# Side-chain replacements in a minibinder against the PH domain of Rho guanine nucleotide exchange factor 4

The target was the PH domain of human Rho guanine nucleotide exchange factor 4.

Target sequence: ELIYSGELTRVTQPQAKSQQRMFFLFDHQLIYCKKDLLRRDVLYYKGRLDMDGLEVVDLEDGKDRDLHVSIKNAFRLHRGATGDSHLLCTRKPEQKQRWLKAFARERE

Starting binder sequence: QRRRRGGRENDTINGKPAVTVTIIREVEDLKGRKKNVTRQITMLKKAASSEAAIAALADLMLQVIQQVDAEQAAEAQ

Backbone model:
């Protein structure tokens, strides 16, 4: 069952490149896709994350983190067992709060 | 540009307007060569604009992605 979906900017490591992705949060799984540049009804599947064992880390604005850049409206998905990390951010702070609430619902 | 829909019947379900969403997944073979696996999901056009329709599309997309994962695992053996 879909819990929440929306666009997030994924910031790559170590290059700090911004990638716009559509994210779909299900129970136990998070899927992200890239919209085709020209065709509205085409999606490129880019990845799937198992939410079990994945920690959602709220980040404060402005501080240079692992990527040595300013970040805003961000959170991190971190897998402690492997060290894998995904830096995600939104355009507006209220979008970040909706994502954090959605992740909290998936955790319940 | 509109003929990319595949068959003309893909735009209807039981005579009602429908929309087709194309999911493209890049995969690698054992030699590291990249190829695209393409799947299509068709749903009623009216349903695609509601929260329930979005959830149904997402569930179908998850099923398609899992099917592709299984097919890729079988090919790697």
């Amino acid at each position: 069952e879909l819990i929440y979906s929306g666009e997030l900017t994924r910031v790559t490591q170590p290059q700090a490149k911004s990638q716009q992705r559509m994210f779909f949060l299900f129970d136990h799984q998070l899927i992200y896709c890239k919209k085709d540049l020209l065709r509205r009804d085409v999606l490129y599947y880019k990845g799937r994350l198992d939410m079990d064992g994945l920690e959602v880390v709220d980040l404060e604005d402005g501080k240079d983190r692992d990527l040595h850049v300013s970040i805003k409206n961000a959170f991190r998905l971190h897998r402690g067992a492997t060290g894998d990390s995904h830096l995600l951010c939104t355009r507006k702070p209220e979008q970040k709060q909706r994502w954090l609430k959605a992740f909290a619902r998936e955790r319940e | 540009q509109r003929r990319r829909r595949g068959g003309r019947e893909n735009d209807t379900i039981n005579g009602k307007p429908a929309v087709t969403v194309t999911i493209i997944r890049e995969v690698e073979d054992l030699k590291g060569r990249k190829k695209n696996v393409t799947r299509q999901i068709t749903m009623l056009k009216k349903a695609a604009s509601s929260e329930a329709a979005i959830a149904a599309l997402a569930d179908l997309m998850l099923q398609v992605i899992q099917q592709v994962d299984a097919e890729q695992a079988a090919e790697a053996q």

All structures and all effects of changing the sequence were computed predictions, with nothing measured.

## 1. R5A

The first mutant, R5A, left predicted affinity about where it was. Arg5 sat in a binder loop and made no lasting contact with the target, and neither did the alanine. The starting design remained the parent sequence, the one on which the next mutant was built.

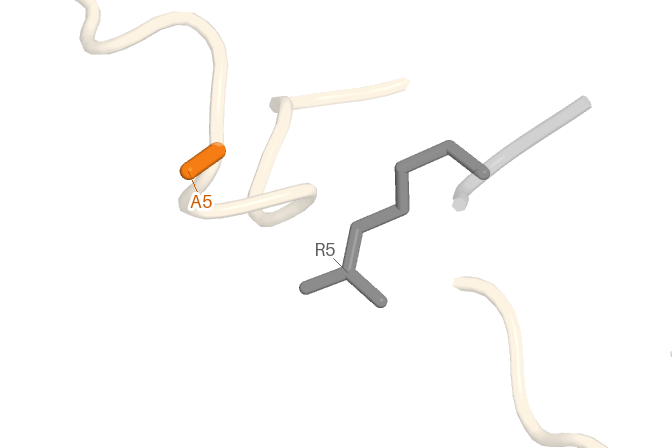
R5A, with the old side chain in gray and the new one in orange; target residues, blue in the close-ups, are too distant to be drawn here. Dashes in these pictures mark polar contacts in a single prediction; the description keeps to bonds found in a majority of the models.

## 2. R5H

At the same position, R5H was predicted to be harmless, though no help. Histidine offered a ring and much less positive charge, but like arginine it found no steady partner on the target. The parent sequence was kept.

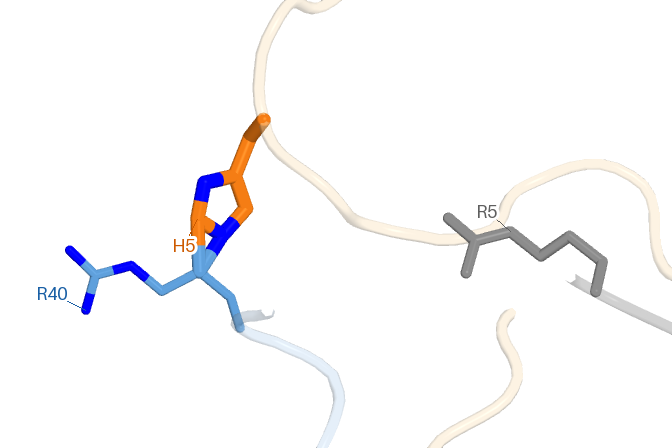
R5H, shown with target Arg40.

## 3. M61L

M61L, in the binder's helix, gave a better predicted binder. Met61 had rested against target Phe24 and Cys33, and leucine kept both while also reaching target Ile31. Its branched, less flexible side chain probably suited this hydrophobic face of the target's sheet.

Elsewhere, binder Val19 met target Asp41, while binder Ala55 and Leu62 lost touch with target Leu2 and Ile31, respectively. Leu61 was carried forward.

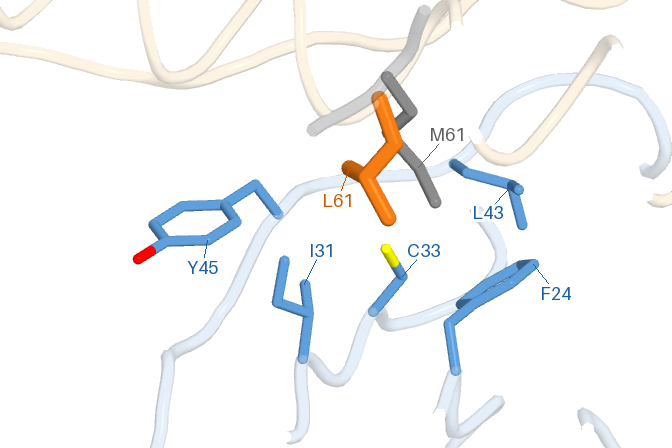
M61L among target Phe24, Ile31, Cys33, Leu43 and Tyr45.

## 4. I23H

With I23H, the modelled interaction got far weaker. Ile23, in the binder's first strand, only grazed target Leu43, but it lay between Thr22 and Ile24, whose backbones hydrogen-bonded to the target. The mutant could not be placed reliably, so its contacts offered no explanation. Perhaps the β-branched isoleucine had helped hold the strand in shape for pairing. Ile23 stayed.

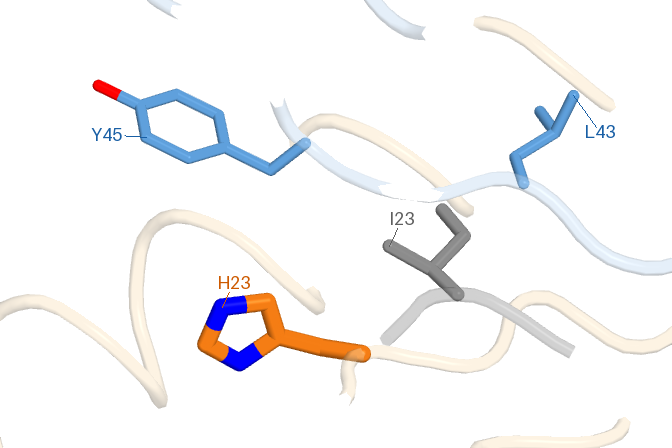
I23H overlaid on the parent's pose, with target Leu43 and Tyr45.

## 5. I23R

The replacement I23R made a much poorer predicted binder. A light contact with target Leu43 again gave way to an uncertain binding arrangement. Arginine and histidine differ greatly in shape, but both are polar and neither is β-branched, which suggested that this strand position preferred a compact hydrophobic residue. The parent sequence was unchanged.

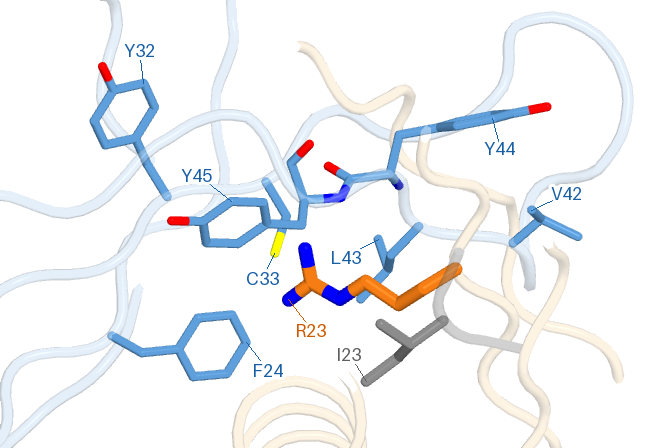
I23R overlaid on the parent's pose, with target residues including Phe24, Cys33, Leu43 and Tyr45.

## 6. A58L

Back in the helix, A58L decreased predicted affinity sharply. The methyl group of binder Ala58 had nestled against target Leu2 and Phe26, and with leucine there was no dependable pose. The helix probably lay too close to the target here to admit a larger side chain, even a hydrophobic one. Alanine was retained.

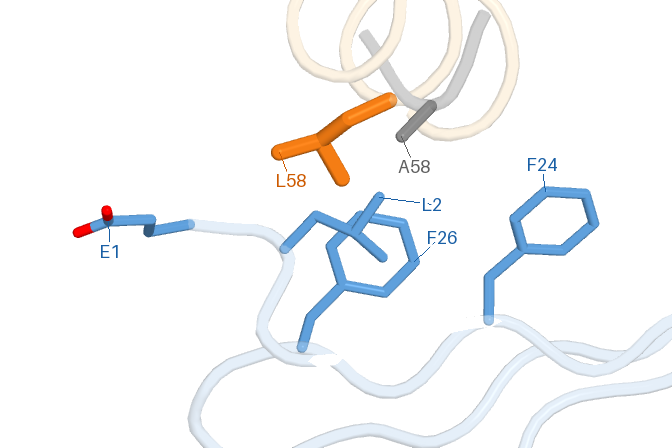
A58L beside target Glu1, Leu2, Phe24 and Phe26.

## 7. T22H/I23Y

The double replacement T22H/I23Y was predicted to be harmful. Binder Thr22 had made backbone hydrogen bonds with target Asp41 and Leu43 and leaned on Val42. His22 instead bonded to target Leu43 and Tyr45 and leaned on Tyr44, while the side chain at binder position 23 moved from target Leu43 to Tyr45.

The pose had shifted. Binder Thr20 took over the old backbone bonds of Thr22, and Ile24 lost its own, as though the strand had slipped by two residues. Neither replacement could be blamed alone, and both were dropped.

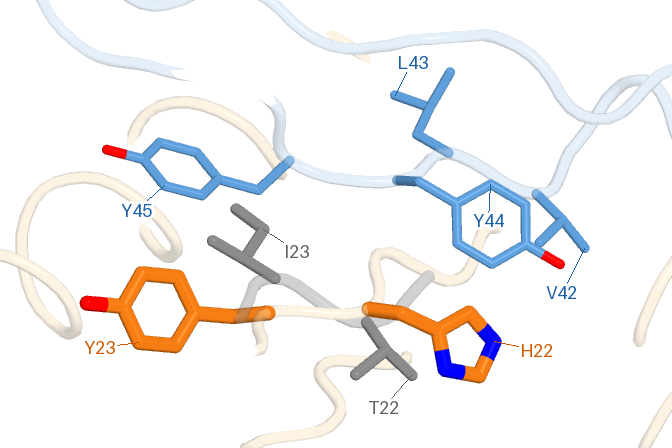
T22H/I23Y, with the old binder overlaid on the new pose beside target Val42, Leu43, Tyr44 and Tyr45.

## 8. K35R/Q66A

Next came K35R/Q66A, and the modelled interaction got stronger. Position 35 lay in the binder's second strand and position 66 in its helix, and neither engaged the target consistently, before or after. The contacts therefore did not explain the gain. Alanine's liking for helices might have contributed, but the replacements were never tested apart. Both entered the parent sequence.

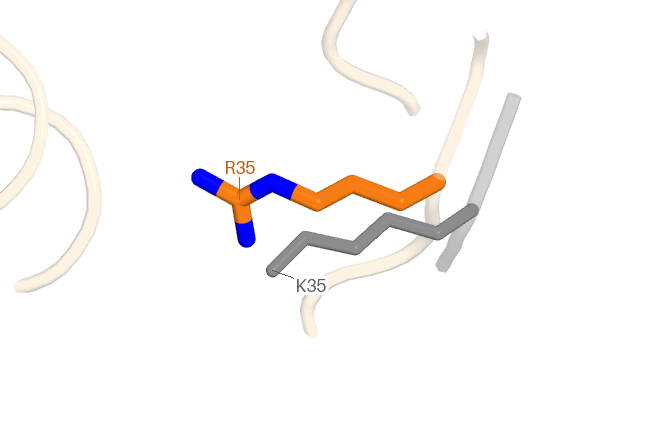
K35R, with no target residue near enough to be drawn.

## 9. V19I

V19I made no appreciable difference to predicted affinity. Val19, in the binder's first strand, had touched target Asp41, and isoleucine did not maintain that contact. A hydrocarbon against a charged carboxylate was presumably worth little to begin with. The replacement was not kept.

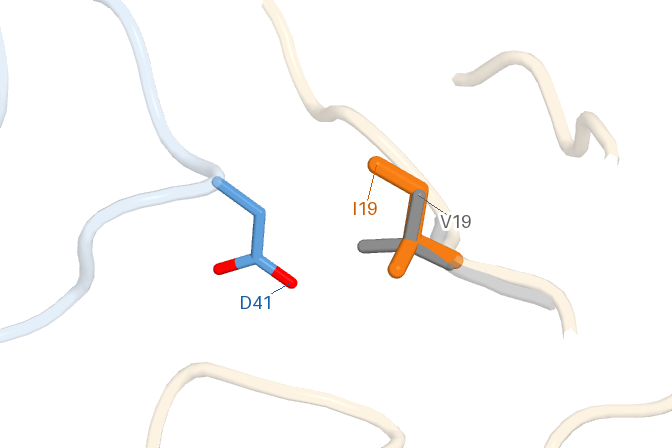
V19I next to target Asp41.

## 10. V19T

V19T, at the same site, produced a far better predicted binder. Threonine is about the shape of valine, with a hydroxyl in place of one methyl, and it turned a simple touch on target Asp41 into a hydrogen bond. Binder Ile23 also settled against target Leu43, and binder Leu57 against target Phe24.

A polar partner seemed to suit the aspartate better than valine or isoleucine had, while keeping the branching that strands favor. This mutant became the parent sequence.

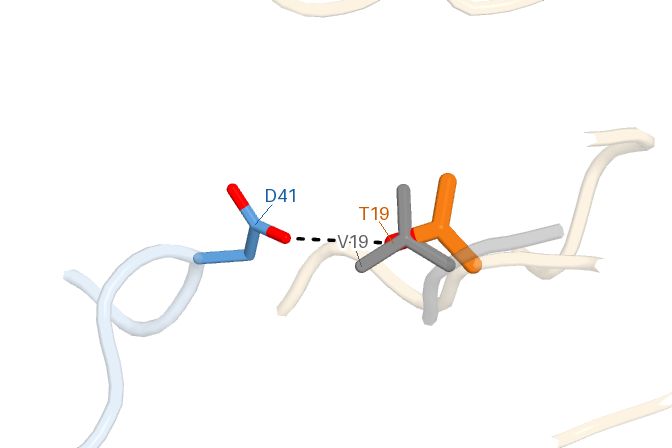
V19T next to target Asp41.

## 11. L62Y/I65E

Two helix replacements, L62Y/I65E, together weakened the modelled interaction greatly. Binder Leu62 had lain against target Phe26, and binder Ile65 against target Ile31 and Tyr45. No trustworthy placement emerged for the mutant. Tyrosine may have been too bulky, or glutamate too costly to bury on a hydrophobic surface, but their effects could not be separated. Neither was adopted.

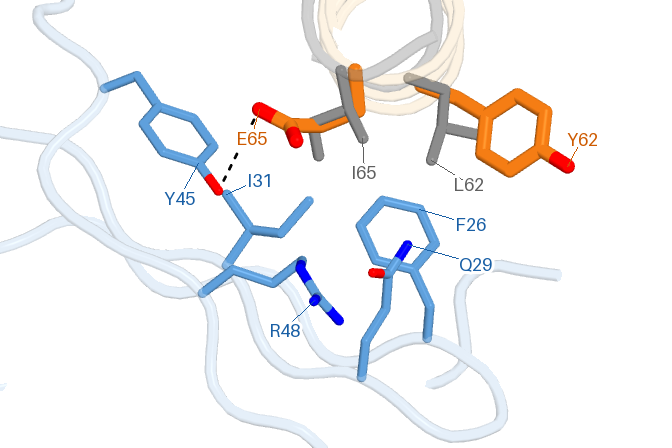
L62Y/I65E with target Phe26, Gln29, Ile31, Tyr45 and Arg48.

## 12. I65S

The single replacement I65S was predicted to be very harmful. Serine still touched target Ile31 and Tyr45 and even hydrogen-bonded to the tyrosine, which binder Val64 and Val68 now reached too. However, binder Thr22, Ile23 and Ala58 lost their packing against target Val42, Leu43 and Phe24, respectively.

The new hydrogen bond apparently could not make up for isoleucine's nonpolar bulk, which may have helped seat both helix and strand. Ile65 stayed.

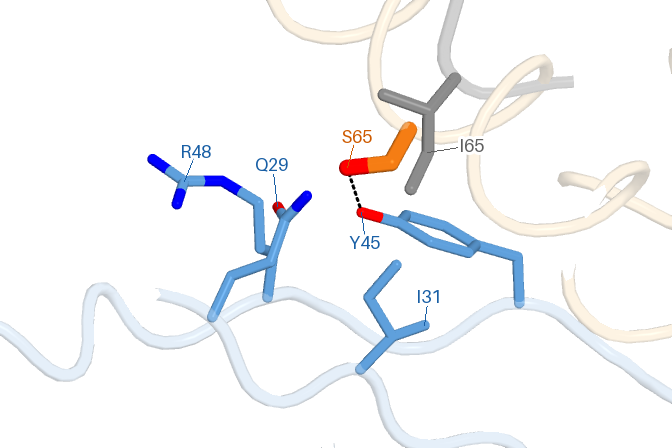
I65S with target Gln29, Ile31, Tyr45 and Arg48.

## 13. R5Y/R25K

With R5Y/R25K, predicted affinity decreased steeply. Binder position 5 still had no steady partner, and Lys25, in the first strand, lay against target Tyr45 as Arg25 had. The losses came elsewhere: binder Thr22 left target Val42, and binder Leu57 and Ala58 left target Phe24.

The earlier tolerance at position 5 cast suspicion on R25K, since arginine's flat guanidinium group can cover an aromatic ring better than lysine's amine. Still, neither replacement was tried alone, and both were discarded.

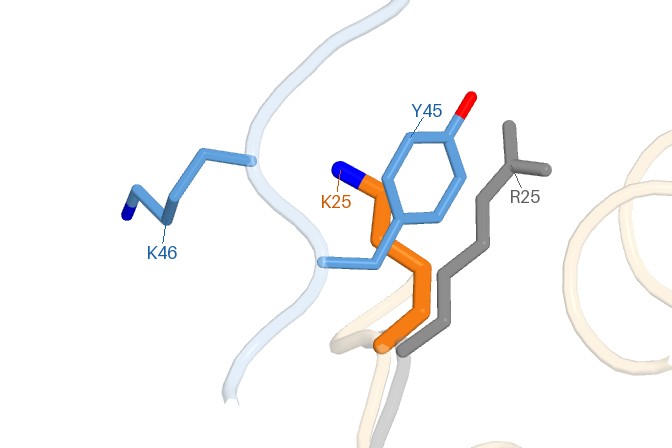
R25K beside target Tyr45 and Lys46.

## 14. A53K

In the helix, A53K was predicted to be helpful. Binder Ala53 had made no regular contact, whereas the long, positively charged lysine reached target Asp41 and formed a salt bridge. Binder Thr19 lost its hydrogen bond to that same aspartate, so the charge pair appeared to more than repay the exchange. Lys53 joined the parent sequence.

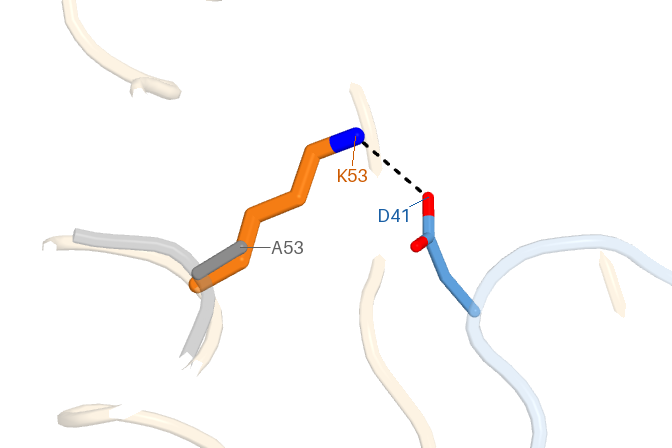
A53K with target Asp41.

## 15. G7P/A58L

The mutant G7P/A58L was a far poorer predicted binder. Loop position 7 of the binder had no stable contact as either glycine or proline. Binder Ala58 had touched target Leu2, Phe24 and Phe26, but leucine kept only Phe26, and binder Lys53 lost its packing against target Asp41.

Because A58L alone had been damaging in an earlier parent sequence, crowding at position 58 was the likely cause, although a contribution from proline could not be excluded. The pair was set aside.

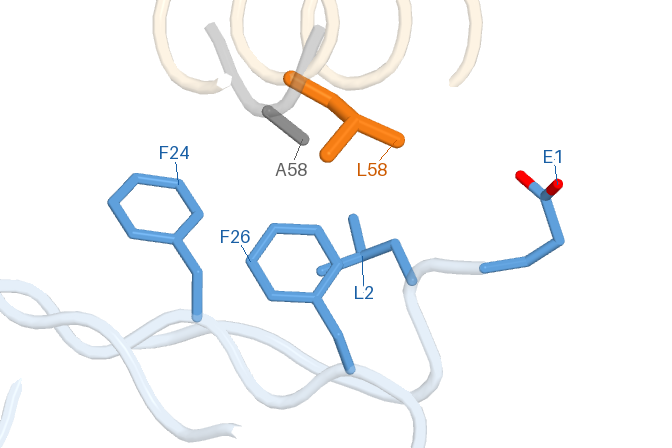
A58L with target Glu1, Leu2, Phe24 and Phe26.

## 16. G6D

G6D left the modelled interaction essentially unchanged. Neither glycine nor aspartate at this binder loop position held on to the target, so the added negative charge seemingly had little to attract or repel. The parent sequence kept Gly6.

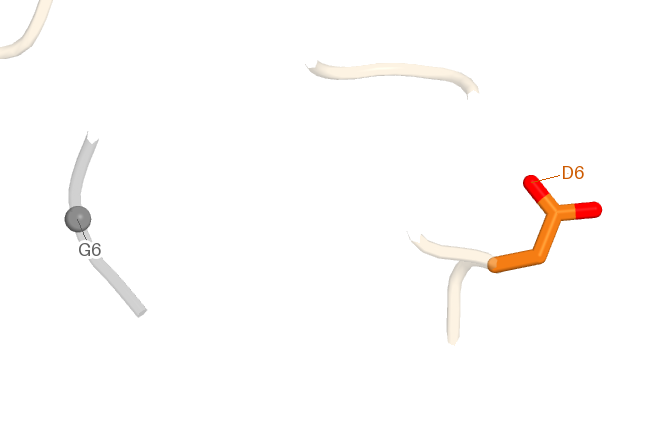
G6D, with no target residue close enough to be shown.

## 17. A58Y

With A58Y, predicted affinity decreased. Tyrosine kept alanine's contacts with target Leu2 and Phe26, touched target Glu1 and hydrogen-bonded to its backbone, but it gave up target Phe24. Binder Val21, Ile54 and Leu61 also lost contact with target Asp41, Phe24 and Cys33, respectively. As with leucine, extra bulk seemed to disturb the surrounding fit, and alanine was retained.

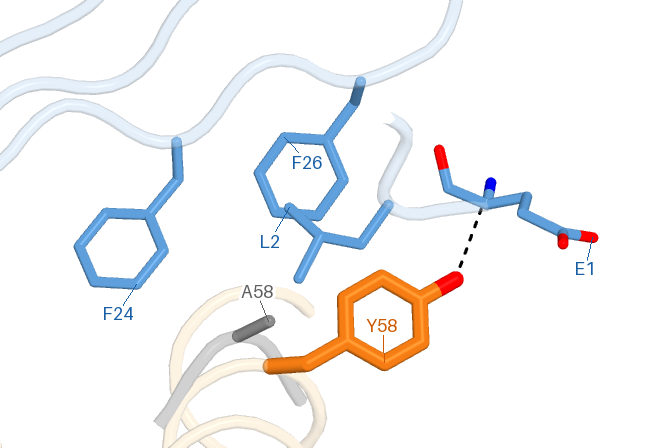
A58Y with target Glu1, Leu2, Phe24 and Phe26.

## The resulting design and the target's preferences

The best design of the series carried V19T/K35R/A53K/M61L/Q66A. It was a far better predicted binder than the start, with a confidently modelled interface.

Final sequence: QRRRRGGRENDTINGKPATTVTIIREVEDLKGRKRNVTRQITMLKKAASSEAKIAALADLLLQVIAQVDAEQAAEAQ

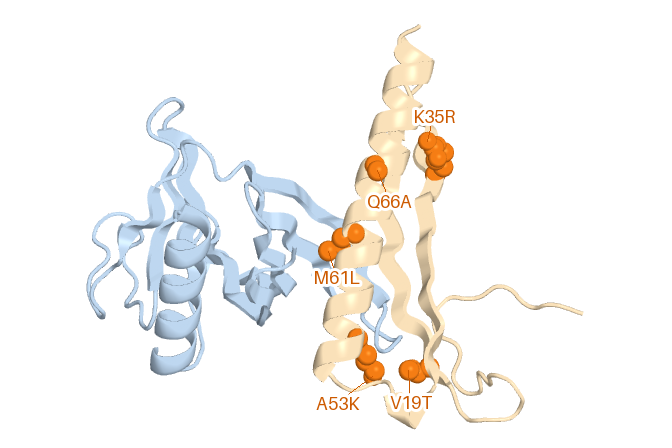
The whole final complex, with the target in pale blue, the binder in pale orange and side chains that differ from the start as orange spheres.

So what did this target want? First, the predictions favored a binder strand paired with its own, through backbone hydrogen bonds from binder Thr22 and Ile24 to target Asp41, Leu43 and Tyr45. They preferred hydrophobic, β-branched Ile23 between those two, and the best design kept Arg25 against target Tyr45.

Second, they favored a closely fitting hydrophobic helix face. That meant a small Ala58 against target Leu2, Phe24 and Phe26, and larger aliphatic side chains nearby: Leu61 over target Phe24, Ile31, Cys33 and Tyr45, Leu62 on target Phe26, and Ile65 on target Ile31 and Tyr45. Third, they favored a polar partner for target Asp41, supplied first by binder Thr19 and then by Lys53.

Single replacements at binder loop positions 5 and 6 mattered little. What the predictions argued against was bulk at binder position 58 and polar side chains at 23 and 65; at 58 and 65, even a new hydrogen bond did not appear to repay the lost packing.